# Side-chain swaps in a minibinder for a Geothrix protein

The starting design is a 63-residue minibinder that lays two helices against strands and loops of its target, a Geothrix protein annotated as containing an extracellular endo-alpha-(1->5)-L-arabinanase C-terminal domain. All structures and binding effects here are computed, not measured.

Target sequence: MLKTYRPFVMIACVLASAPCLLADDAATATGLVGTWEGKWEFADLSGKLVVKIASASGDTLKGESTWYGTAVGDFQDTFTKAKVKGREVKFPEPTMDFEVTLSEDGSTMVGTWTSPVATGKVTLARKK

Starting binder: MSKKLRRSYQPIYAIMLASKQKNGGKSSPAIREAAEKMIKQLYEENDDESRKFAKIIKREFLN

Folding the sequences together gives this model.
């Protein structure tokens, strides 16, 4: 006669300190300053994307993006309130949103761009 | 049409035109889907400018 016992696993509640993430966010933002190059993708099209992060203030970033390979030439926009939270970076709301994740080694950002009618991929790598 | 929507449409419209030109004047399925979403959103704005632009998008990409 076979008896089966189910061990009860004690769930250890580990409370992570939320305040430490804010200090890390400012350091992360400062480290993002510089030029990032890569591509935007939409459907069967892609083009060069350049994001110049000019400055950081706390967790907030300012800079500009340039999209290459459009029918009307290059498109440039600016952002003044891009935000860092952990390894997530979100770029400005007024025209087009980027939501990217910074790699653990800090060399790439990968994610999406979103407009009201379309979404696509963004891949960026740090340029020297 | 809201200023946010107008500004966000500019780069997307340019990309859709480029895709159509690259595809021999024909809209790919992805471009047709984006055009249909634009038209829906433009009619939801419920103003004359938006309806006018929706007709342009339909003519350009869904003909």
């Amino acid at each position: 006669m076979l008896k089966t016992y189910r061990p009860f696993v004690m769930i250890a509640c580990v409370l992570a300190s939320a305040p430490c993430l804010l200090a890390d966010d400012a350091a992360t933002a400062t480290g993002l300053v510089g030029t990032w190059e890569g591509k935007w993708e939409f459907a069967d099209l892609s083009g060069k994307l350049v994001v110049k992060i000019a400055s950081a203030s706390g967790d907030t970033l300012k800079g500009e993006s340039t999209w290459y390979g459009t029918a009307v030439g290059d498109f440039q926009d600016t952002f003044t309130k891009a935000k860092v939270k952990g390894r997530e970076v979100k770029f400005p709301e007024p025209t087009m949103d980027f939501e990217v994740t910074l790699s653990e080694d800090g060399s790439t950002m990968v994610g999406t761009w979103t407009s009201p009618v379309a979404t696509g991929k963004v891949t960026l790598a740090r340029k020297k | 049409m809201s200023k946010k929507l107008r500004r966000s449409y500019q780069p997307i419209y340019a990309i859709m035109l480029a895709s159509k030109q690259k595809n021999g004047g024909k809209s790919s399925p992805a471009i047709r889907e984006a055009a249909e979403k634009m038209i829906k959103q433009l009619y939801e704005e419920n103003d004359d400018e938006s309806r006018k632009f929706a007709k342009i998008i339909k003519r350009e990409f869904l003909n």

On the binder's first helix, Pro11, Ile12 and Ile15 meet a hydrophobic patch that includes target Trp40, Phe42, Trp67, Phe75, Met96 and Trp113, while Arg7 forms a salt bridge with target Asp77. The second helix leans on target Phe42, Pro116 and Val117.

Every swap is in the binder. Each mutant is built from and compared with the reference, the best design so far.

## Methionine in place of Arg7, glycine in place of Ser8

Is predicted binding lost with these swaps?

Result: Yes, it declines, and no reliable pose emerges. Methionine cannot keep the salt bridge to target Asp77, and glycine lacks the side chain that rests on target Thr95 and Pro116. Either could be responsible.

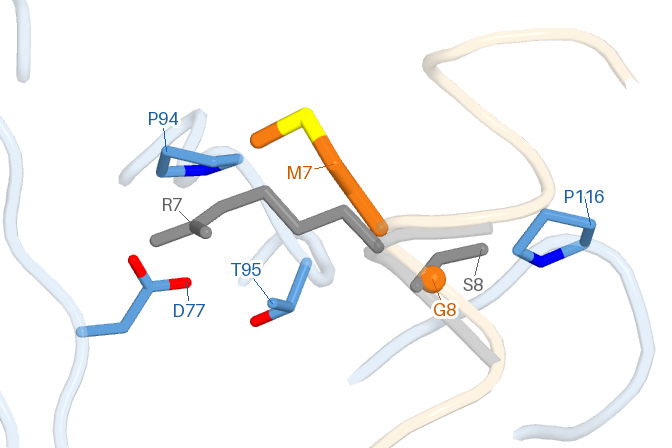
Met7 and Gly8 near target Asp77, Thr95 and Pro116, with old side chains gray, new ones orange and target residues blue. Here and below, any dashes link polar atoms that lie close in one sampled model; the text counts only contacts that most of the models share.

## Lysine in place of Arg7, arginine in place of Tyr9

Suppose both were introduced. What would happen to binding?

Result: It would probably weaken, and the pose becomes uncertain. Lysine keeps the charge but lacks arginine's broad hydrogen-bonding group for target Asp77. Tyr9 only grazes target Val117, though its replacement may also contribute.

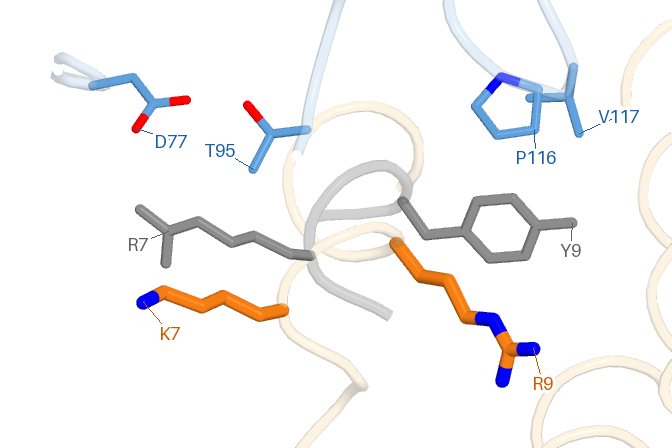
Lys7 and Arg9 overlaid on the reference pose, near target Asp77 and Val117.

## Phenylalanine in place of Ala30

Would ordering this mutant be expected to give a better binder?

Result: No, a worse one is predicted. Ala30, on the second helix, just brushes target Ala43. A ring may not fit there, but the mutant yields no dependable pose to inspect.

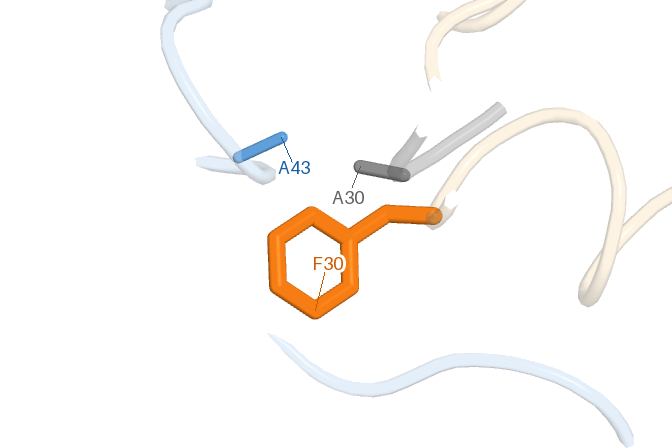
Phe30 near target Ala43.

## Threonine in place of Ile31

Does this mutant show enhanced predicted affinity over the reference?

Result: Yes, greatly enhanced, and it becomes the reference. Ile31 packs against target Phe42, which the smaller, polar threonine hardly reaches. Binder Met16 now meets that ring, Ile12 trades target Ser115 for Ala118, and Ala14 gains a backbone hydrogen bond with target Ala71. Less bulk on the second helix may let the first seat better.

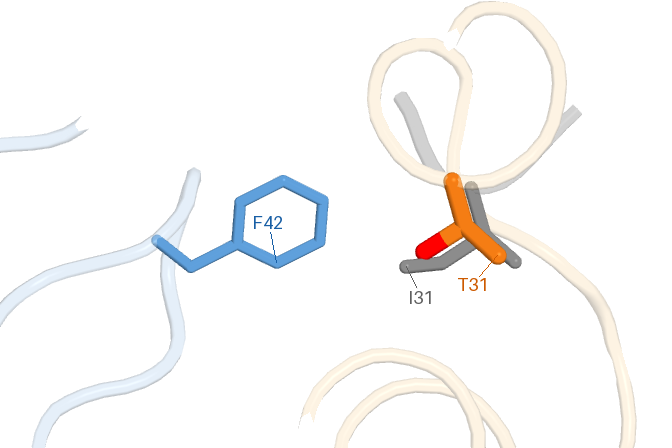
Thr31 beside target Phe42.

## Tryptophan in place of Ala18

In which direction does this swap push predicted binding?

Result: Sharply downward, with no trustworthy pose. Ala18 nestles against target loop residues Thr70 and Ala71, where a methyl group fits but an indole probably cannot.

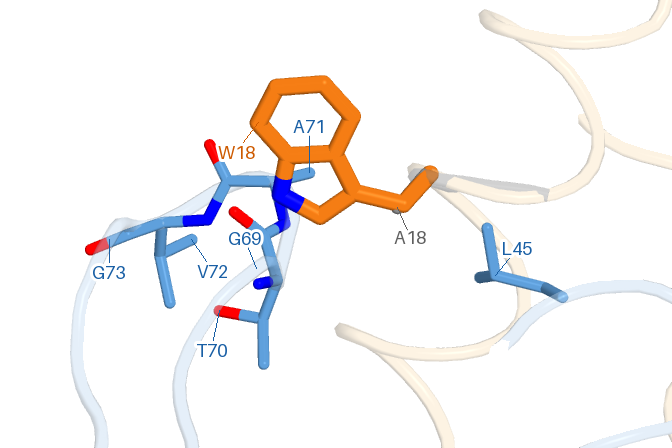
Trp18 overlaid on the reference pose, near target Leu45, Thr70 and Ala71.

## Phenylalanine in place of Lys37

With this swap, would the modelled binder hold on more firmly?

Result: No, far less firmly, and its placement is unresolved. Lysine's flexible chain lies against target Val117 and can turn its charge toward water. A rigid ring may be unable to adapt in that way.

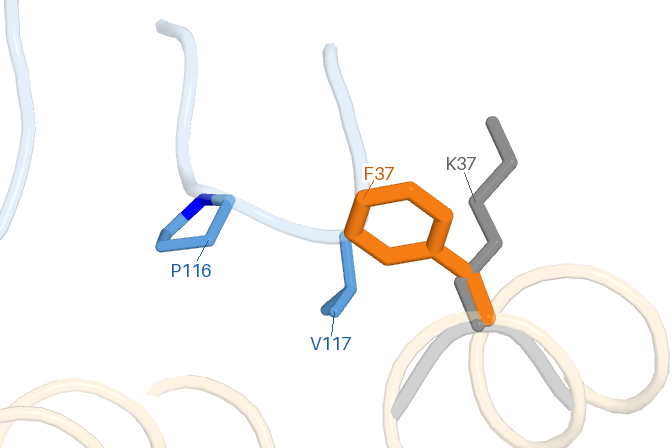
Phe37 overlaid on the reference pose, near target Pro116 and Val117.

## Threonine in place of Ser8, isoleucine in place of Ala18

Does predicted binding suffer with this pair?

Result: Yes, severely, leaving no credible pose. Both swaps add branching at close contacts, Ser8 against target Pro116 and Ala18 against target Thr70 and Ala71. Crowding at position 18 would fit the tryptophan mutant too, but threonine may share the blame.

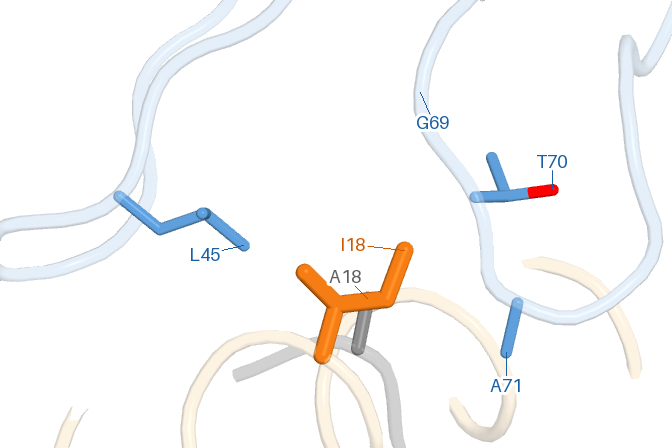
Ile18 near target Leu45, Thr70 and Ala71.

## Alanine in place of Arg7, isoleucine in place of Lys37

Suppose the binder carried these two. How would binding respond?

Result: It would probably weaken. Ile37 still meets target Val117, and Arg7 has only glancing contacts to give up in this reference. However, binder Ser8 and Gln41 both let go of target Pro116, Gln41 losing a hydrogen bond to its backbone. Which swap causes this is unclear.

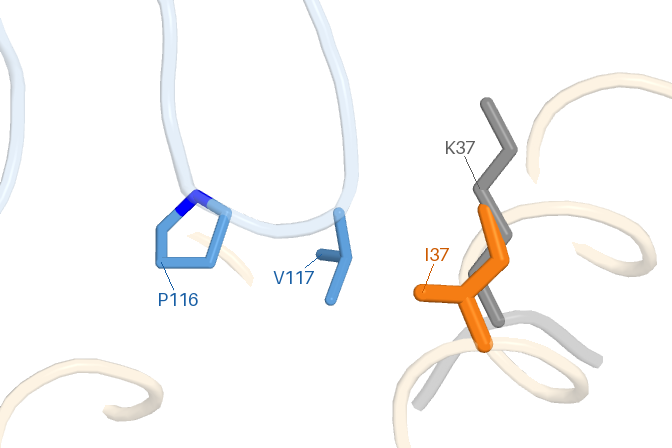
Ile37 beside target Pro116 and Val117.

## Phenylalanine in place of Leu17

Is this mutant predicted to be a better binder to order?

Result: No, a worse one. The ring rests on target Ala71 as leucine does, finding no new partner. Binder Tyr9 gains target Val117 while Ser19 loses target Phe42, an exchange that does not clearly explain the decline.

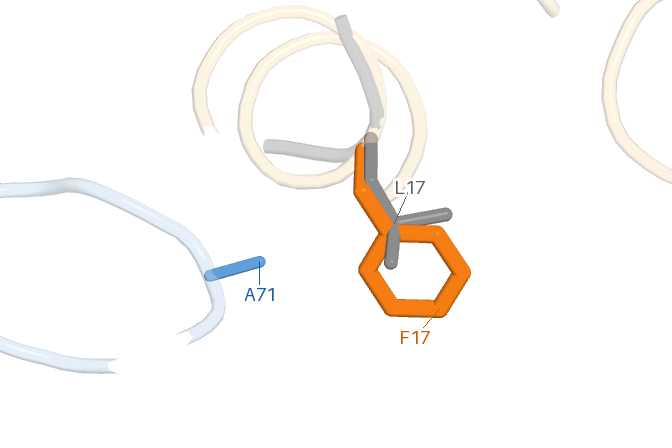
Phe17 beside target Ala71.

## Phenylalanine in place of Ala34

Is computed affinity enhanced in this mutant?

Result: No, it is greatly diminished, and no convincing pose remains. Ala34 sits directly against target Val117, so a large ring probably props the second helix away.

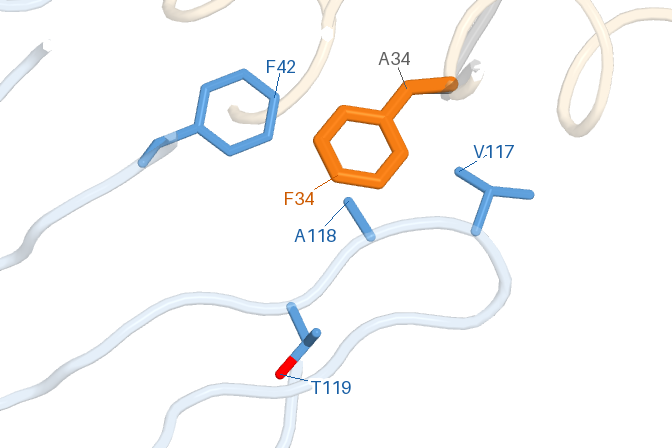
Phe34 near target Phe42, Val117 and Ala118.

## Isoleucine in place of Ala14, valine in place of Leu17

Which way do these swaps move predicted binding?

Result: Downward. Both new side chains touch target Val72, but position 14 loses its backbone hydrogen bond with target Ala71. Binder residues 17 and 18 also leave that alanine, and Met16 leaves target Phe42. The branched pair may hold the helix off the loop.

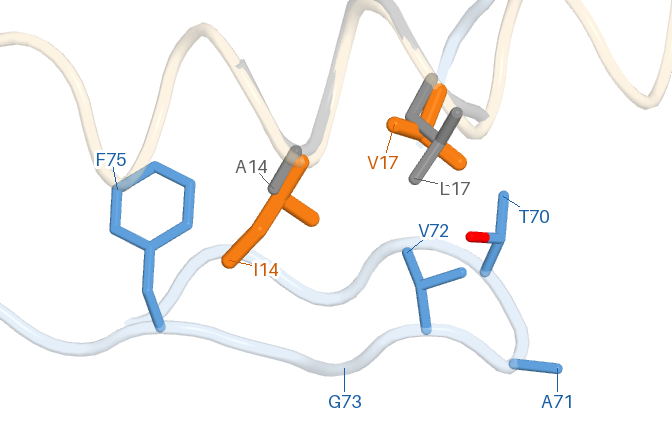
Ile14 and Val17 near target Ala71 and Val72.

## Glycine in place of Ala14

Would the modelled grip be firmer with this swap?

Result: Yes, firmer, and this mutant becomes the reference. Glycine gives up the methyl contact with target Val72 but keeps the hydrogen bond to target Ala71, and binder Tyr13 now reaches Val72. Although glycine usually destabilizes helices, close approach seems to matter more here, consistent with the isoleucine mutant.

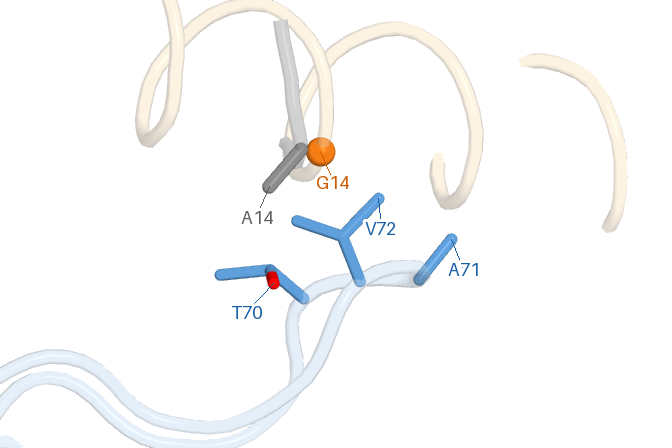
Gly14 beside target Thr70, Ala71 and Val72.

## Valine in place of Ile12, arginine in place of Lys37

Is binding predicted to be lost with this combination?

Result: Yes, it declines. The shorter valine keeps target Val117 and picks up Met96, but loses Trp113 and Ala118, suggesting an underfilled pocket. Arg37 adds a hydrogen bond to the backbone of target Val117, while binder Ala34 loses touch with that residue.

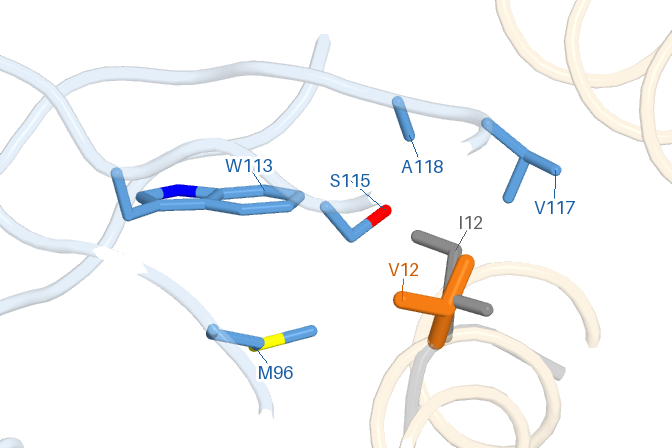
Val12 near target Met96, Trp113, Val117 and Ala118.

## Leucine in place of Ile12, arginine in place of Lys37

Suppose these were introduced together. What would binding do?

Result: It would probably weaken greatly. Leucine touches target Met96, Trp113 and Ala118 but misses Val117, and Arg37 has no stable partner. Binder Ser8, Tyr13 and Ser19 lose contacts, although Lys4 gains a salt bridge to target Asp97. This mutant differs from the previous one only at position 12, so side-chain shape there appears to matter.

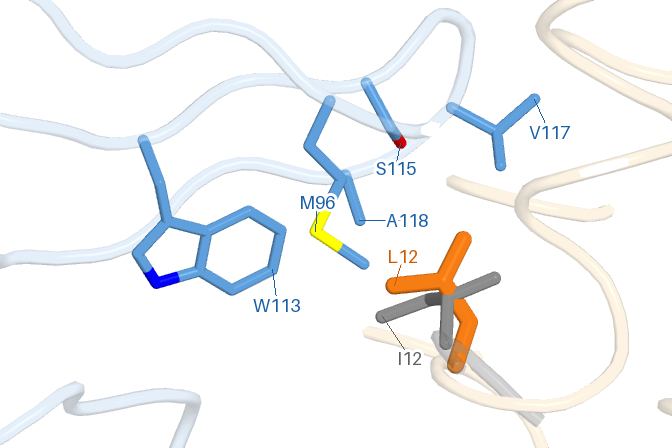
Leu12 near target Met96, Trp113, Val117 and Ala118.

## Phenylalanine in place of Pro11

Would ordering this mutant give a better binder, going by the predictions?

Result: No, an equivalent one, so the reference stands. The ring keeps proline's contacts with target Phe75, Thr95 and Met96 and adds Trp67 and Thr70. Elsewhere, binder Lys4 and Arg7 gain contacts while Ser8, Ser19 and Lys22 lose some. The site evidently has room, but filling it brings no net benefit.

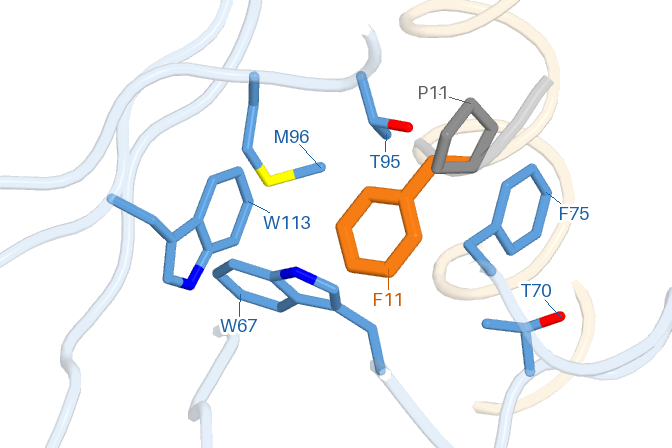
Phe11 among target Trp67, Phe75, Thr95 and Met96.

## Valine in place of Ile15, glutamate in place of Lys37

Does this mutant have enhanced predicted affinity?

Result: No, diminished. Valine keeps target Trp40 and Phe42 and trades Thr70 for Trp67, while Glu37 still lies on target Val117. Binder Tyr9 and Ile12 gain contacts, but Lys22 loses a hydrogen bond to the backbone of target Asp44. Reduced hydrophobic bulk or the reversed charge could be the cause.

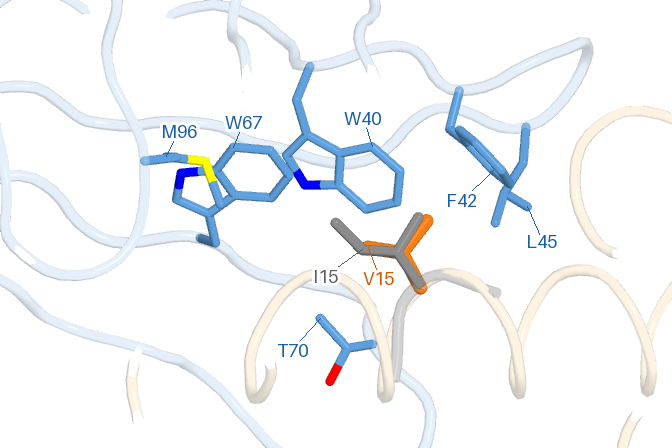
Val15 among target Trp40, Phe42 and Trp67.

## Tyrosine in place of Gln10, histidine in place of Pro11

In which direction does this pair push computed binding?

Result: Strongly upward, making this mutant the reference. Gln10 only skims target Val72, whereas tyrosine covers both Val72 and Phe75. Histidine keeps proline's partners, adds target Trp67 and hydrogen-bonds to target Thr95. Binder Arg7 and Ser8 gain hydrogen bonds to the backbones of target Gln76 and Thr95, respectively. A polar ring may suit position 11 better than phenylalanine, but Tyr10 could account for much of the gain.

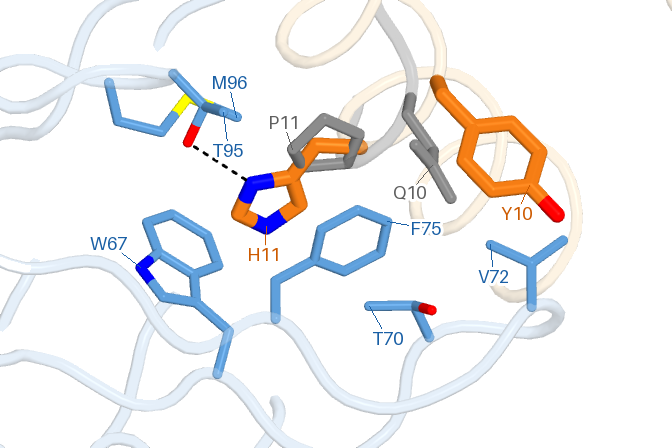
Tyr10 and His11 among target Trp67, Val72, Phe75 and Thr95.

## Arginine in place of His11

Would this mutant be expected to hold the target more firmly?

Result: No, less firmly. Arginine keeps the hydrogen bond to target Thr95 and adds a salt bridge to target Asp77, though it no longer packs against Thr95. Placing a charge among target Trp67, Phe75 and Met96 may cost more than the bridge repays.

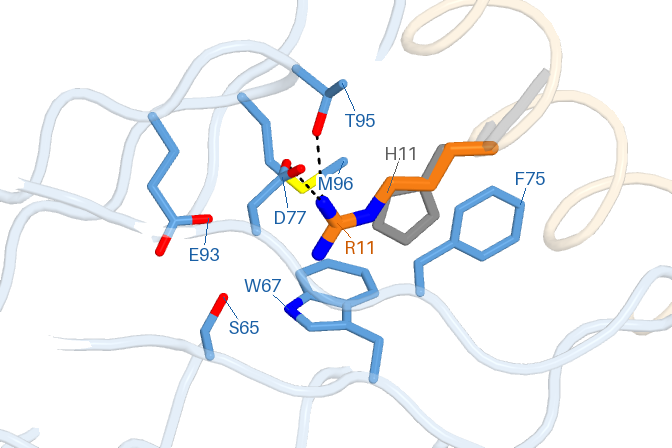
Arg11 near target Trp67, Phe75, Asp77 and Thr95.

## What this target wants

The best design overall carries Tyr10, His11, Gly14 and Thr31. It is predicted to bind far better than the start, with a confidently modelled interface.

Final binder: MSKKLRRSYYHIYGIMLASKQKNGGKSSPATREAAEKMIKQLYEENDDESRKFAKIIKREFLN

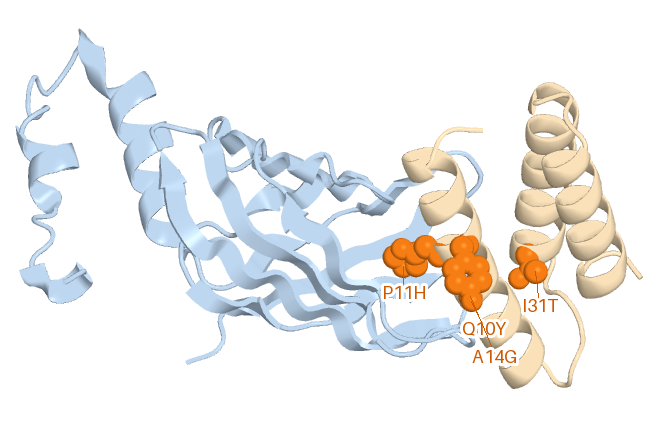
The final complex, with the target pale blue, the binder pale orange and side chains that differ from the start as orange spheres.

The predictions favor a closely seated first helix. Isoleucines at binder positions 12 and 15 fill the hydrophobic patch around target Trp113 and Trp40. Tyr10 and His11, favored as a pair, cover target Phe75 and supply a hydrogen bond to Thr95, while binder Arg7 and Ser8 add polar anchors nearby. Against the loop around target Ala71, small residues do best: glycine at 14 and alanine at 18.

On the second helix, the predictions favor threonine at 31, alanine at 30 and 34, and lysine at 37, with Gln41 bonded to the backbone of target Pro116. Most alternatives at 7, 8, 12, 15 and 37 appear only in pairs, so those preferences are less certain. The predictions argue against large rings at 17, 18, 30, 34 and 37, and against arginine at 11, even though it makes a salt bridge.